The target is a VHS domain-containing protein from Spirurina.

Target sequence: MAKRFERQLDKATDSTLIDPNWDAIMECVDLIRGGEVPVKAAAVAIKKRYHNENPHVAHHALLVLEACMKNCGVKFHAEIATKDFMEDLKNLSLESTPDKVSSDLT

Starting minibinder sequence: SEEEALPEAIEEVIEDFEELLESLEESSGSESSIERLIHRTVLRVINTLIEDFRAEIEELRRRRRRRRRRRRQ

This is the structural model for those sequences.
């Protein structure tokens, strides 16, 4: 079960994608809705992908997150509506801005 | 139990997102196209979450109103 989800997530966040792989994204959604992967495990796996050093992988992972939020219902909303998860998204957004005046130089 | 904690958590998330939106508007200046795309996607995710959470709060309030009306019956 988790193996199938991770395979589709890898396709959806592949570093070589130019355009979104909506087939893979929606398969991730369907696996979550079908109960074939725990919501918490799915959220953790997606979070790992948007922390990838490659910004293309990160962007695609955010697209998966958005699709899950729109299609997986209150169970998924409850998992992401936490302070820790929201602060992580805020930090990701701040990290992608050019405002790095005195960020770590070491 | 999530029904009891969820409205409070949603209100905090909405407040945090509104502050983040204000901060991002002040800090705009991304030059890279991929960095702009990430920034826009995060903003879109944040706005959609606010709209969905507001709808959840409205549904919860409607359920409470039904229960209050029936207490006098």
């Amino acid at each position: 079960m988790a193996k199938r989800f991770e395979r589709q997530l890898d396709k959806a966040t592949d570093s070589t994608l130019i355009d979104p792989n909506w087939d893979a994204i929606m398969e991730c959604v369907d696996l979550i809705r079908g109960g074939e992967v725990p919501v918490k495990a799915a959220a953790v796996a997606i979070k790992k992908r948007y922390h990838n050093e490659n910004p293309h992988v990160a962007h695609h992972a955010l697209l998966v997150l958005e699709a899950c939020m729109k299609n997986c219902g209150v169970k998924f909303h409850a998992e992401i509506a936490t302070k820790d998860f929201m602060e992580d998204l805020k930090n990701l957004s701040l990290e992608s801005t050019p405002d790095k005046v005195s960020s770590d130089l070491t | 139990s999530e029904e009891e904690a969820l409205p409070e958590a949603i209100e905090e998330v909405i407040e945090d997102f509104e502050e983040l939106l204000e901060s991002l508007e002040e800090s705009s200046g991304s030059e890279s196209s991929i960095e702009r795309l990430i920034h826009r996607t995060v903003l879109r995710v944040i706005n959609t979450l606010i709209e969905d959470f507001r709808a959840e709060i409205e549904e919860l309030r409607r359920r409470r109103r039904r229960r209050r009306r029936r207490r006098r019956q």

All structures and binding outcomes described here come from computational prediction, not from measurement.

The first mutant, Glu2Asp/Leu49Tyr/Asp52Leu, is predicted to bind about as well as the starting design. On the binder's second helix, Tyr49 keeps leucine's contacts with target Met69, Ile80 and Met86, reaches Phe85 and hydrogen bonds to the Ile80 backbone. Leu52 adds target Met69 to its contact with His77, while loop position 2 stays off the interface. The extra contacts bring no clear gain, so the start remains the working design.

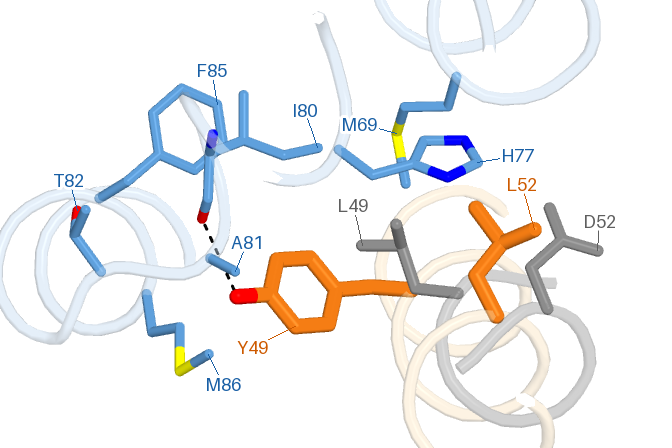
Leu49Tyr and Asp52Leu near target Met69, His77, Ile80 and Phe85, with old side chains in gray, new ones in orange and target residues in blue. Each close-up shows one of several predicted models, with close polar atoms joined by dashes; some don't hold up in repeat predictions, and the text doesn't count them.

Leu20Val/Leu37Gly is predicted to be harmless. On the first helix, the shorter Val20 still rests against target Lys90. On the second, Gly37 trades leucine's packing against target His59 for a backbone hydrogen bond to it. Neither leucine appears essential, but the mutant is not adopted.

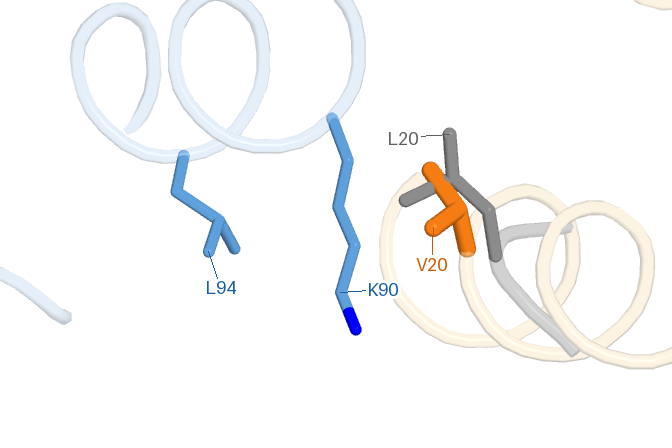
Leu20Val beside target Lys90 and Leu94.

Leu24His/Ile34His is expected to be a weaker binder. In the working design, Leu24 grazes target Ser93 and Leu94, and Ile34 lies against Pro55, His56 and His59. Polar rings may be poor replacements for these aliphatic side chains, though the mutant has no reliable pose to show which matters.

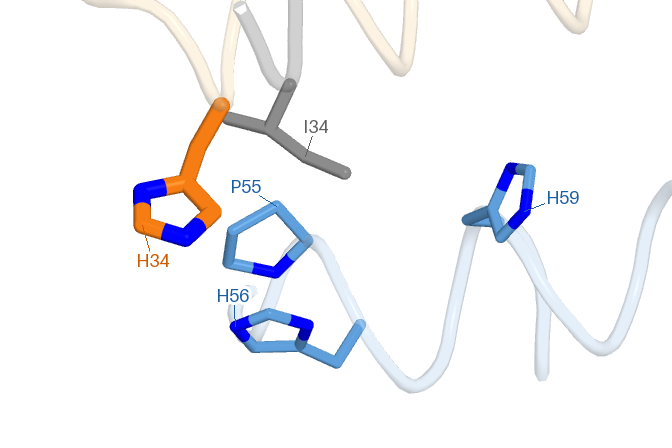
Ile34His near target Pro55, His56 and His59.

Glu35Thr/Thr41His is predicted to bind worse. Binder Glu35 only skims target Ser96, whereas Thr41 sits against Leu62. A rigid histidine ring might fit badly there, but the mutant cannot be placed with confidence and either substitution could be responsible.

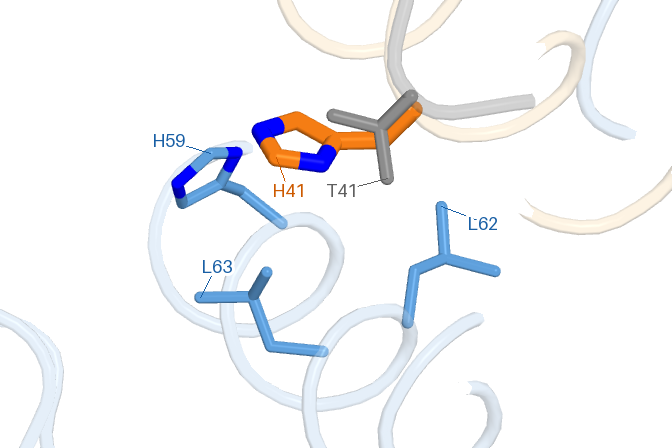
Thr41His near target His59, Leu62 and Leu63.

Phe17Trp/Val42Ile/Thr48Ala is expected to leave affinity about the same. The larger Trp17, on the first helix, retains target Met86 and reaches Leu89. Ile42 keeps target Leu62 and exchanges Ser93 for Leu92, while Ala48 gives up most of threonine's contact with Met69. Gains and losses may cancel, and the working design is unchanged.

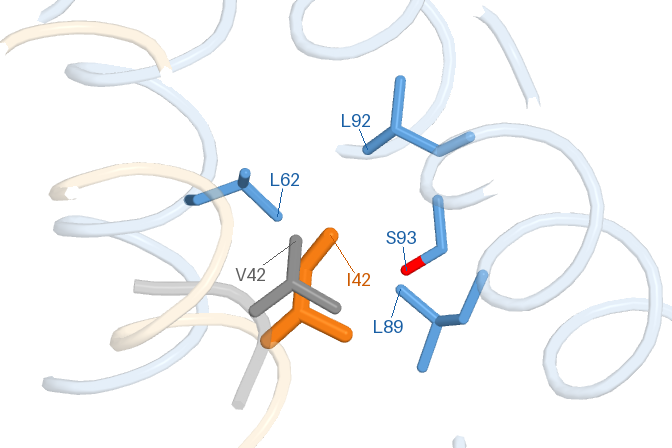
Val42Ile among target Leu62, Leu89, Leu92 and Ser93.

With Leu20Tyr/Leu37Tyr/Val42Leu, the modelled interface deteriorates. The original residues meet target Lys90, His59 and the Leu62/Ser93 pair, respectively, and all the replacements are larger. Since positions 20 and 37 tolerate shrinking, crowding is a plausible cause, although no dependable pose emerges to confirm it.

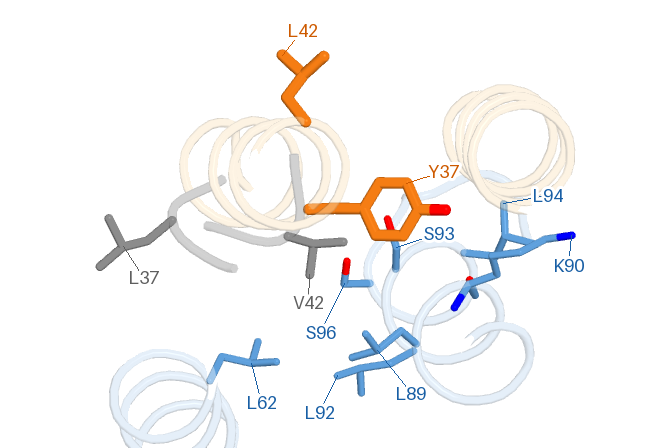
Val42Leu and Leu37Tyr, laid onto the working design's pose, with target Leu62, Leu89, Leu92 and Ser93.

Leu6Val/Asp16Glu/Phe53Trp is predicted to be neutral and is set aside. Glu16 loses the salt bridge that aspartate makes with target Lys83. Trp53 keeps target Ala81 but leaves His77, and binder Leu49 picks up Ala81. Loop position 6 makes no lasting contact either way. The Lys83 salt bridge seems dispensable in this combination.

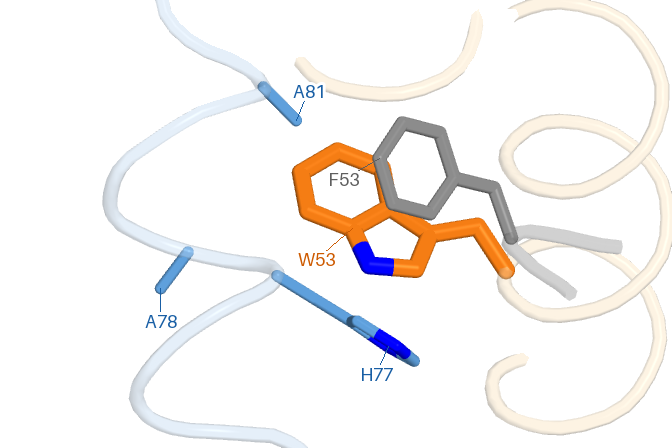
Phe53Trp near target His77, Ala78 and Ala81.

Ala9Ile/Ile38Ser is expected to reduce affinity. Binder Ala9 lies off the interface, but Ile38 covers target Pro55, His59 and Leu62. A small, polar serine would leave that surface poorly filled, making it the likelier cause, though this mutant also lacks a trustworthy pose.

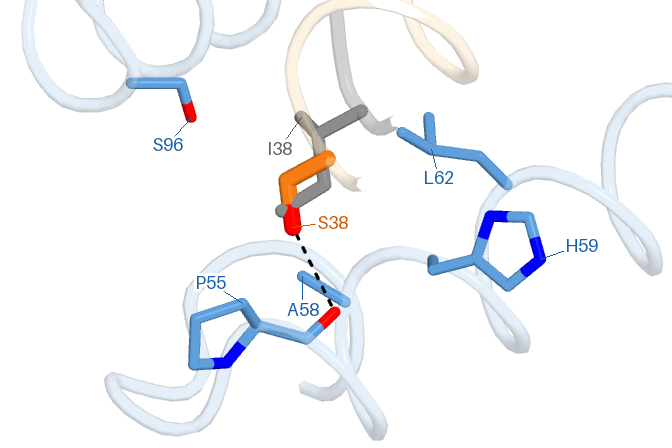
Ile38Ser near target Pro55, Ala58, His59 and Leu62.

Ser23Thr/Val45Met is predicted to bind much like the working design, which stays in place. Position 23 does not engage the target with either residue. The long, flexible Met45 adds target Leu65 and Met69 to valine's contact with Glu66, so there is room here, but filling it brings no evident benefit.

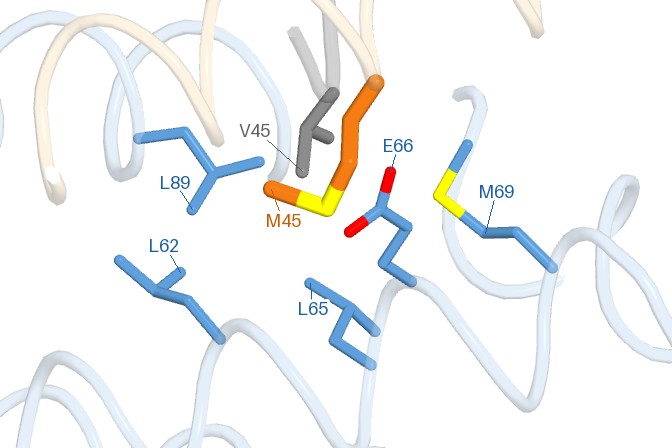
Val45Met beside target Leu65, Glu66 and Met69.

Phe17Trp/Asp52Gly is expected to be a stronger binder and becomes the working design. Trp17 spreads from target Met86 onto Ala81 and Leu89, a nonpolar patch suited to its broad ring. Gly52 largely releases target His77, while binder Glu56 gains Val74 and Leu49 loses Ile80. Trp17 also appeared in a neutral mutant, so any benefit may depend on its companions, perhaps because removing the side chain at 52 lets the helices settle differently.

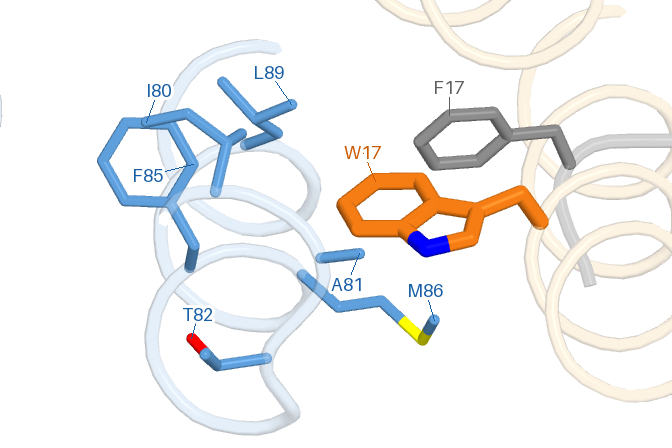
Phe17Trp with target Ala81, Met86 and Leu89, the old binder laid onto the new pose.

Glu31Asn/Val42Leu/Ile46Ser is predicted to bind far worse. In the working design, loop residue Glu31 brushes target Ser96 and Thr97, Val42 contacts Leu89 and Ser93, and Ile46 lightly touches Leu89. No convincing pose is found for the mutant. Leu42 now features in two weaker mutants, hinting that this site prefers the beta-branched shape of valine or isoleucine, but Ser46 also removes hydrophobic bulk nearby.

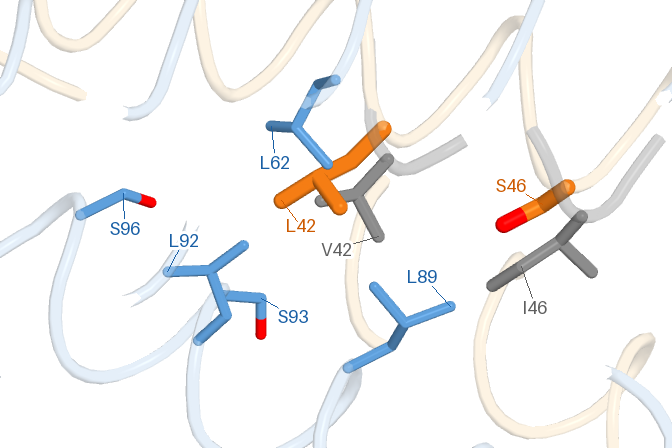
Val42Leu and Ile46Ser near target Leu62, Leu89, Leu92 and Ser93.

Ser23Glu/Thr48Ala/Phe53Leu is expected to enhance affinity, and all three substitutions are carried forward. Glu23 reaches from the first helix to form a salt bridge with target Lys90, where serine made no stable contact. Ala48 keeps target Lys70 but loses Met69, and Leu53 mostly withdraws from His77 and Ala81. The charge pair is the most visible gain, though the smaller side chains may also ease the fit.

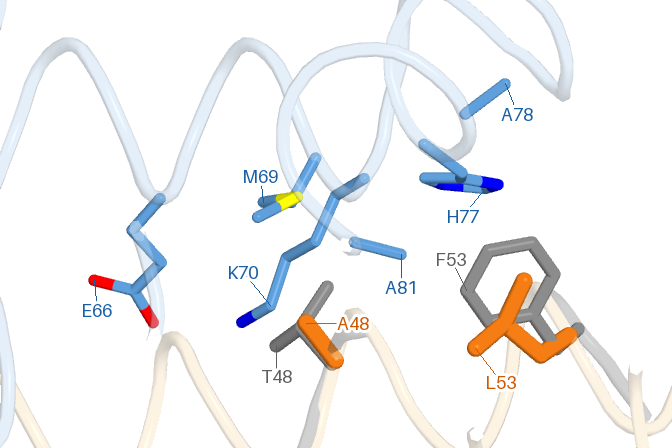
Thr48Ala and Phe53Leu near target Met69, Lys70, His77 and Ala81.

Glu23Asp/Glu31Asp/Thr41Gln is predicted to be harmless, but is not kept. The shorter aspartates lose the salt bridge to target Lys90 and the contact with Pro98, respectively. Gln41 keeps target Leu62, adds Leu63 and hydrogen bonds to Glu66 instead of His59. Binder Ala48 regains Met69, while Arg44 comes close to the similarly charged target Lys70. Either the new contacts offset the losses, or the Lys90 salt bridge matters less than it seemed.

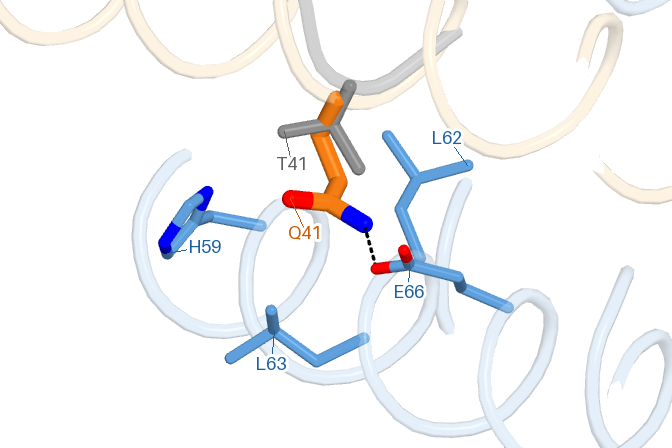
Thr41Gln among target His59, Leu62, Leu63 and Glu66.

Ser28Leu/Gly52Val/Glu56Asp is predicted to be harmful. Loop position 28 stays clear of the target. Val52 presses against target Lys70 and His77, and Asp56 keeps Val74 while adding a hydrogen bond to His77. Elsewhere, binder Val45, Leu49 and Leu53 gain contacts, but Leu24, Ile34 and Val42 lose target Leu94, His59 and Leu62, respectively. Bulk at 52 may shift the binder at the expense of its other end.

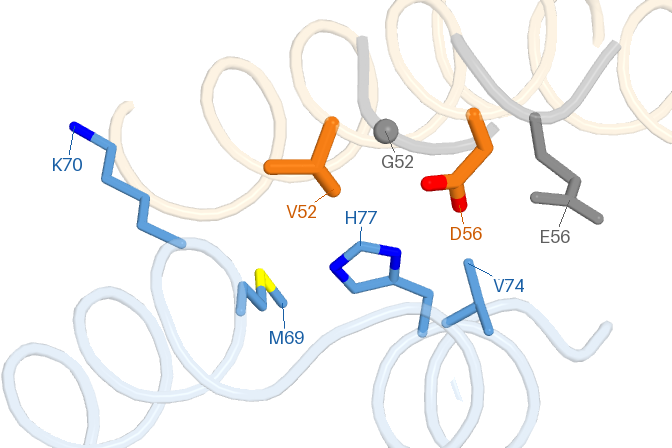
Glu56Asp and Gly52Val near target Lys70, Val74 and His77.

Ser30Ala/Ile34Thr is expected to have little effect on affinity, and the working design stands. In the loop, position 30 swaps a faint contact with target Pro98 for faint ones with Ser96 and Thr97. Thr34 holds target Pro55 but loses His56 and His59, suggesting that isoleucine's wider reach is unnecessary.

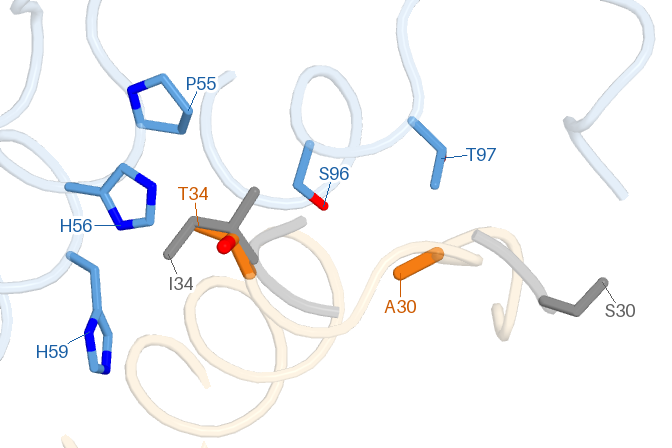
Ile34Thr and Ser30Ala near target Pro55, His56, His59, Ser96 and Thr97.

With Gly29Pro/Ser30Lys/Glu56Asp, the modelled interface improves, and this becomes the working design. Lys30 is long enough to hydrogen bond to the backbone of target Ser93. Pro29 makes no persistent contact but may stiffen the loop between the helices. Asp56 again keeps target Val74 and bonds to His77. Binder Val45 shifts from Met69 to Leu62, Ala48 gains Met69 and Ile34 loses His59. Asp56 made the same bond in a weaker mutant, so that bond alone does not ensure a gain.

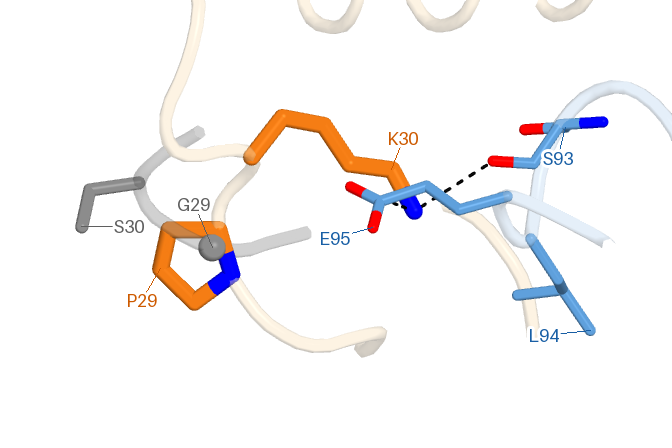
Ser30Lys and Gly29Pro near target Ser93, Leu94 and Glu95, the old binder laid onto the new pose.

Leu24His/Ser27Val/Ile38Phe is expected to be a much weaker binder. His24 hydrogen bonds to target Ser93 but loses leucine's contact with Leu94, and loop residue Val27 grazes Thr97 instead of Leu94. Phe38 keeps target Ala58, Leu62 and Leu92 but trades His59 for Ser96. Binder Lys30 and His39 lose their hydrogen bonds to Ser93, and Val42 loses Leu62, despite gains at Asp16 and Val45. The two rings may disturb a snug region, and His24 has already appeared in a weaker mutant.

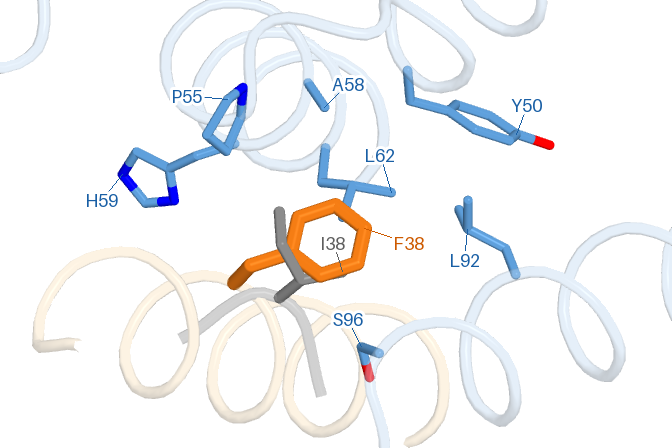
Ile38Phe among target Ala58, His59, Leu62, Leu92 and Ser96.

Leu49His/Gly52Phe/Asp56Asn is predicted to bind worse. His49 retains target Met69, His77 and Ala81, adding Ile80 and a hydrogen bond to His77. Phe52 covers target Gly73, Val74 and His77, while Asn56 loses aspartate's hold on the latter two. Binder Asp16, Trp17 and Val45 gain contacts, but Val42 loses target Leu89, Val45 loses Leu62 and Ala48 loses Met69. Phe52 may displace residue 56, and histidine may be too polar for its nonpolar surroundings.

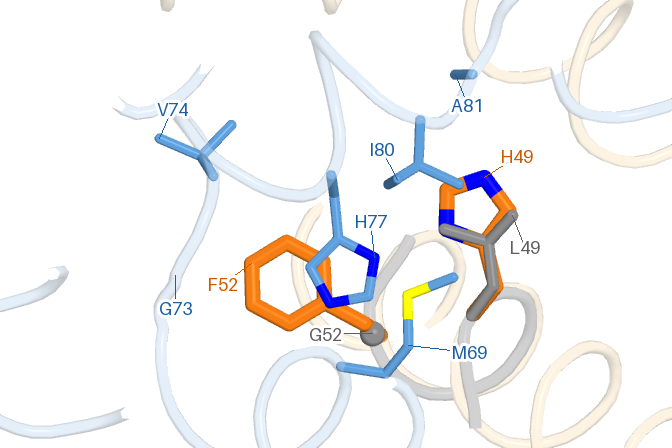
Leu49His and Gly52Phe near target Met69, Val74, His77 and Ile80.

The best design overall carries Phe17Trp/Ser23Glu/Gly29Pro/Ser30Lys/Thr48Ala/Asp52Gly/Phe53Leu/Glu56Asp. It has a confidently modelled interface and is predicted to bind far better than the start.

Final sequence: SEEEALPEAIEEVIEDWEELLEELEESSPKESSIERLIHRTVLRVINALIEGLRADIEELRRRRRRRRRRRRQ

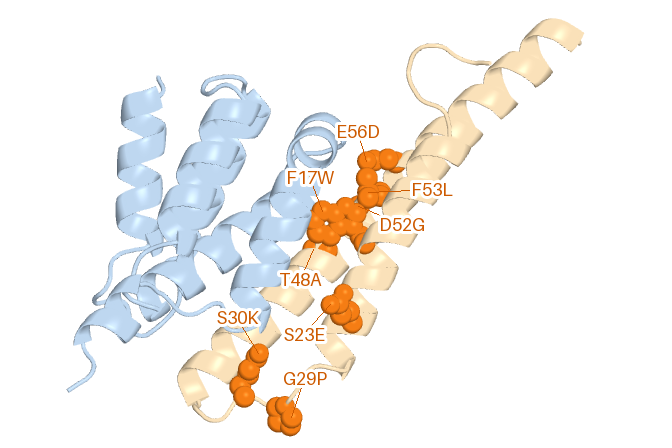
The final complex, with the target in pale blue, the binder in pale orange and side chains that differ from the start as orange spheres.

Against this target, the predictions favor a hydrophobic center of moderate bulk. Binder Ile38, Val42 and Val45 surround target Leu62, with the first two also reaching Leu92, and Leu49 lies against Met69, His77 and Ala81. From the first helix, a large aromatic at 17 covers target Ala81, Met86 and Leu89, while leucines at 20 and 24 meet Lys90 and Leu94.

Around that center, the favored design places polar side chains within reach of target partners: Glu23 with Lys90, Lys30 and His39 with Ser93, Thr41 with His59, Arg44 with Glu66, and Asp56 with His77. It also has proline at 29 and reduced bulk at 48, 52 and 53. These substitutions arrive in groups, so their individual contributions remain uncertain.

With the same caution, the predictions argue against histidine at 24, 34, 41 or 49, serine or phenylalanine at 38, leucine at 42, serine at 46 and tyrosines at 20 and 37. Once glycine occupies 52, mutants that restore bulk there are predicted to bind worse, although leucine is tolerated in the starting background. Extra contacts alone are a poor guide, and the predictions favor additions that preserve the packing around target Leu62 and the hydrogen bonds to Ser93.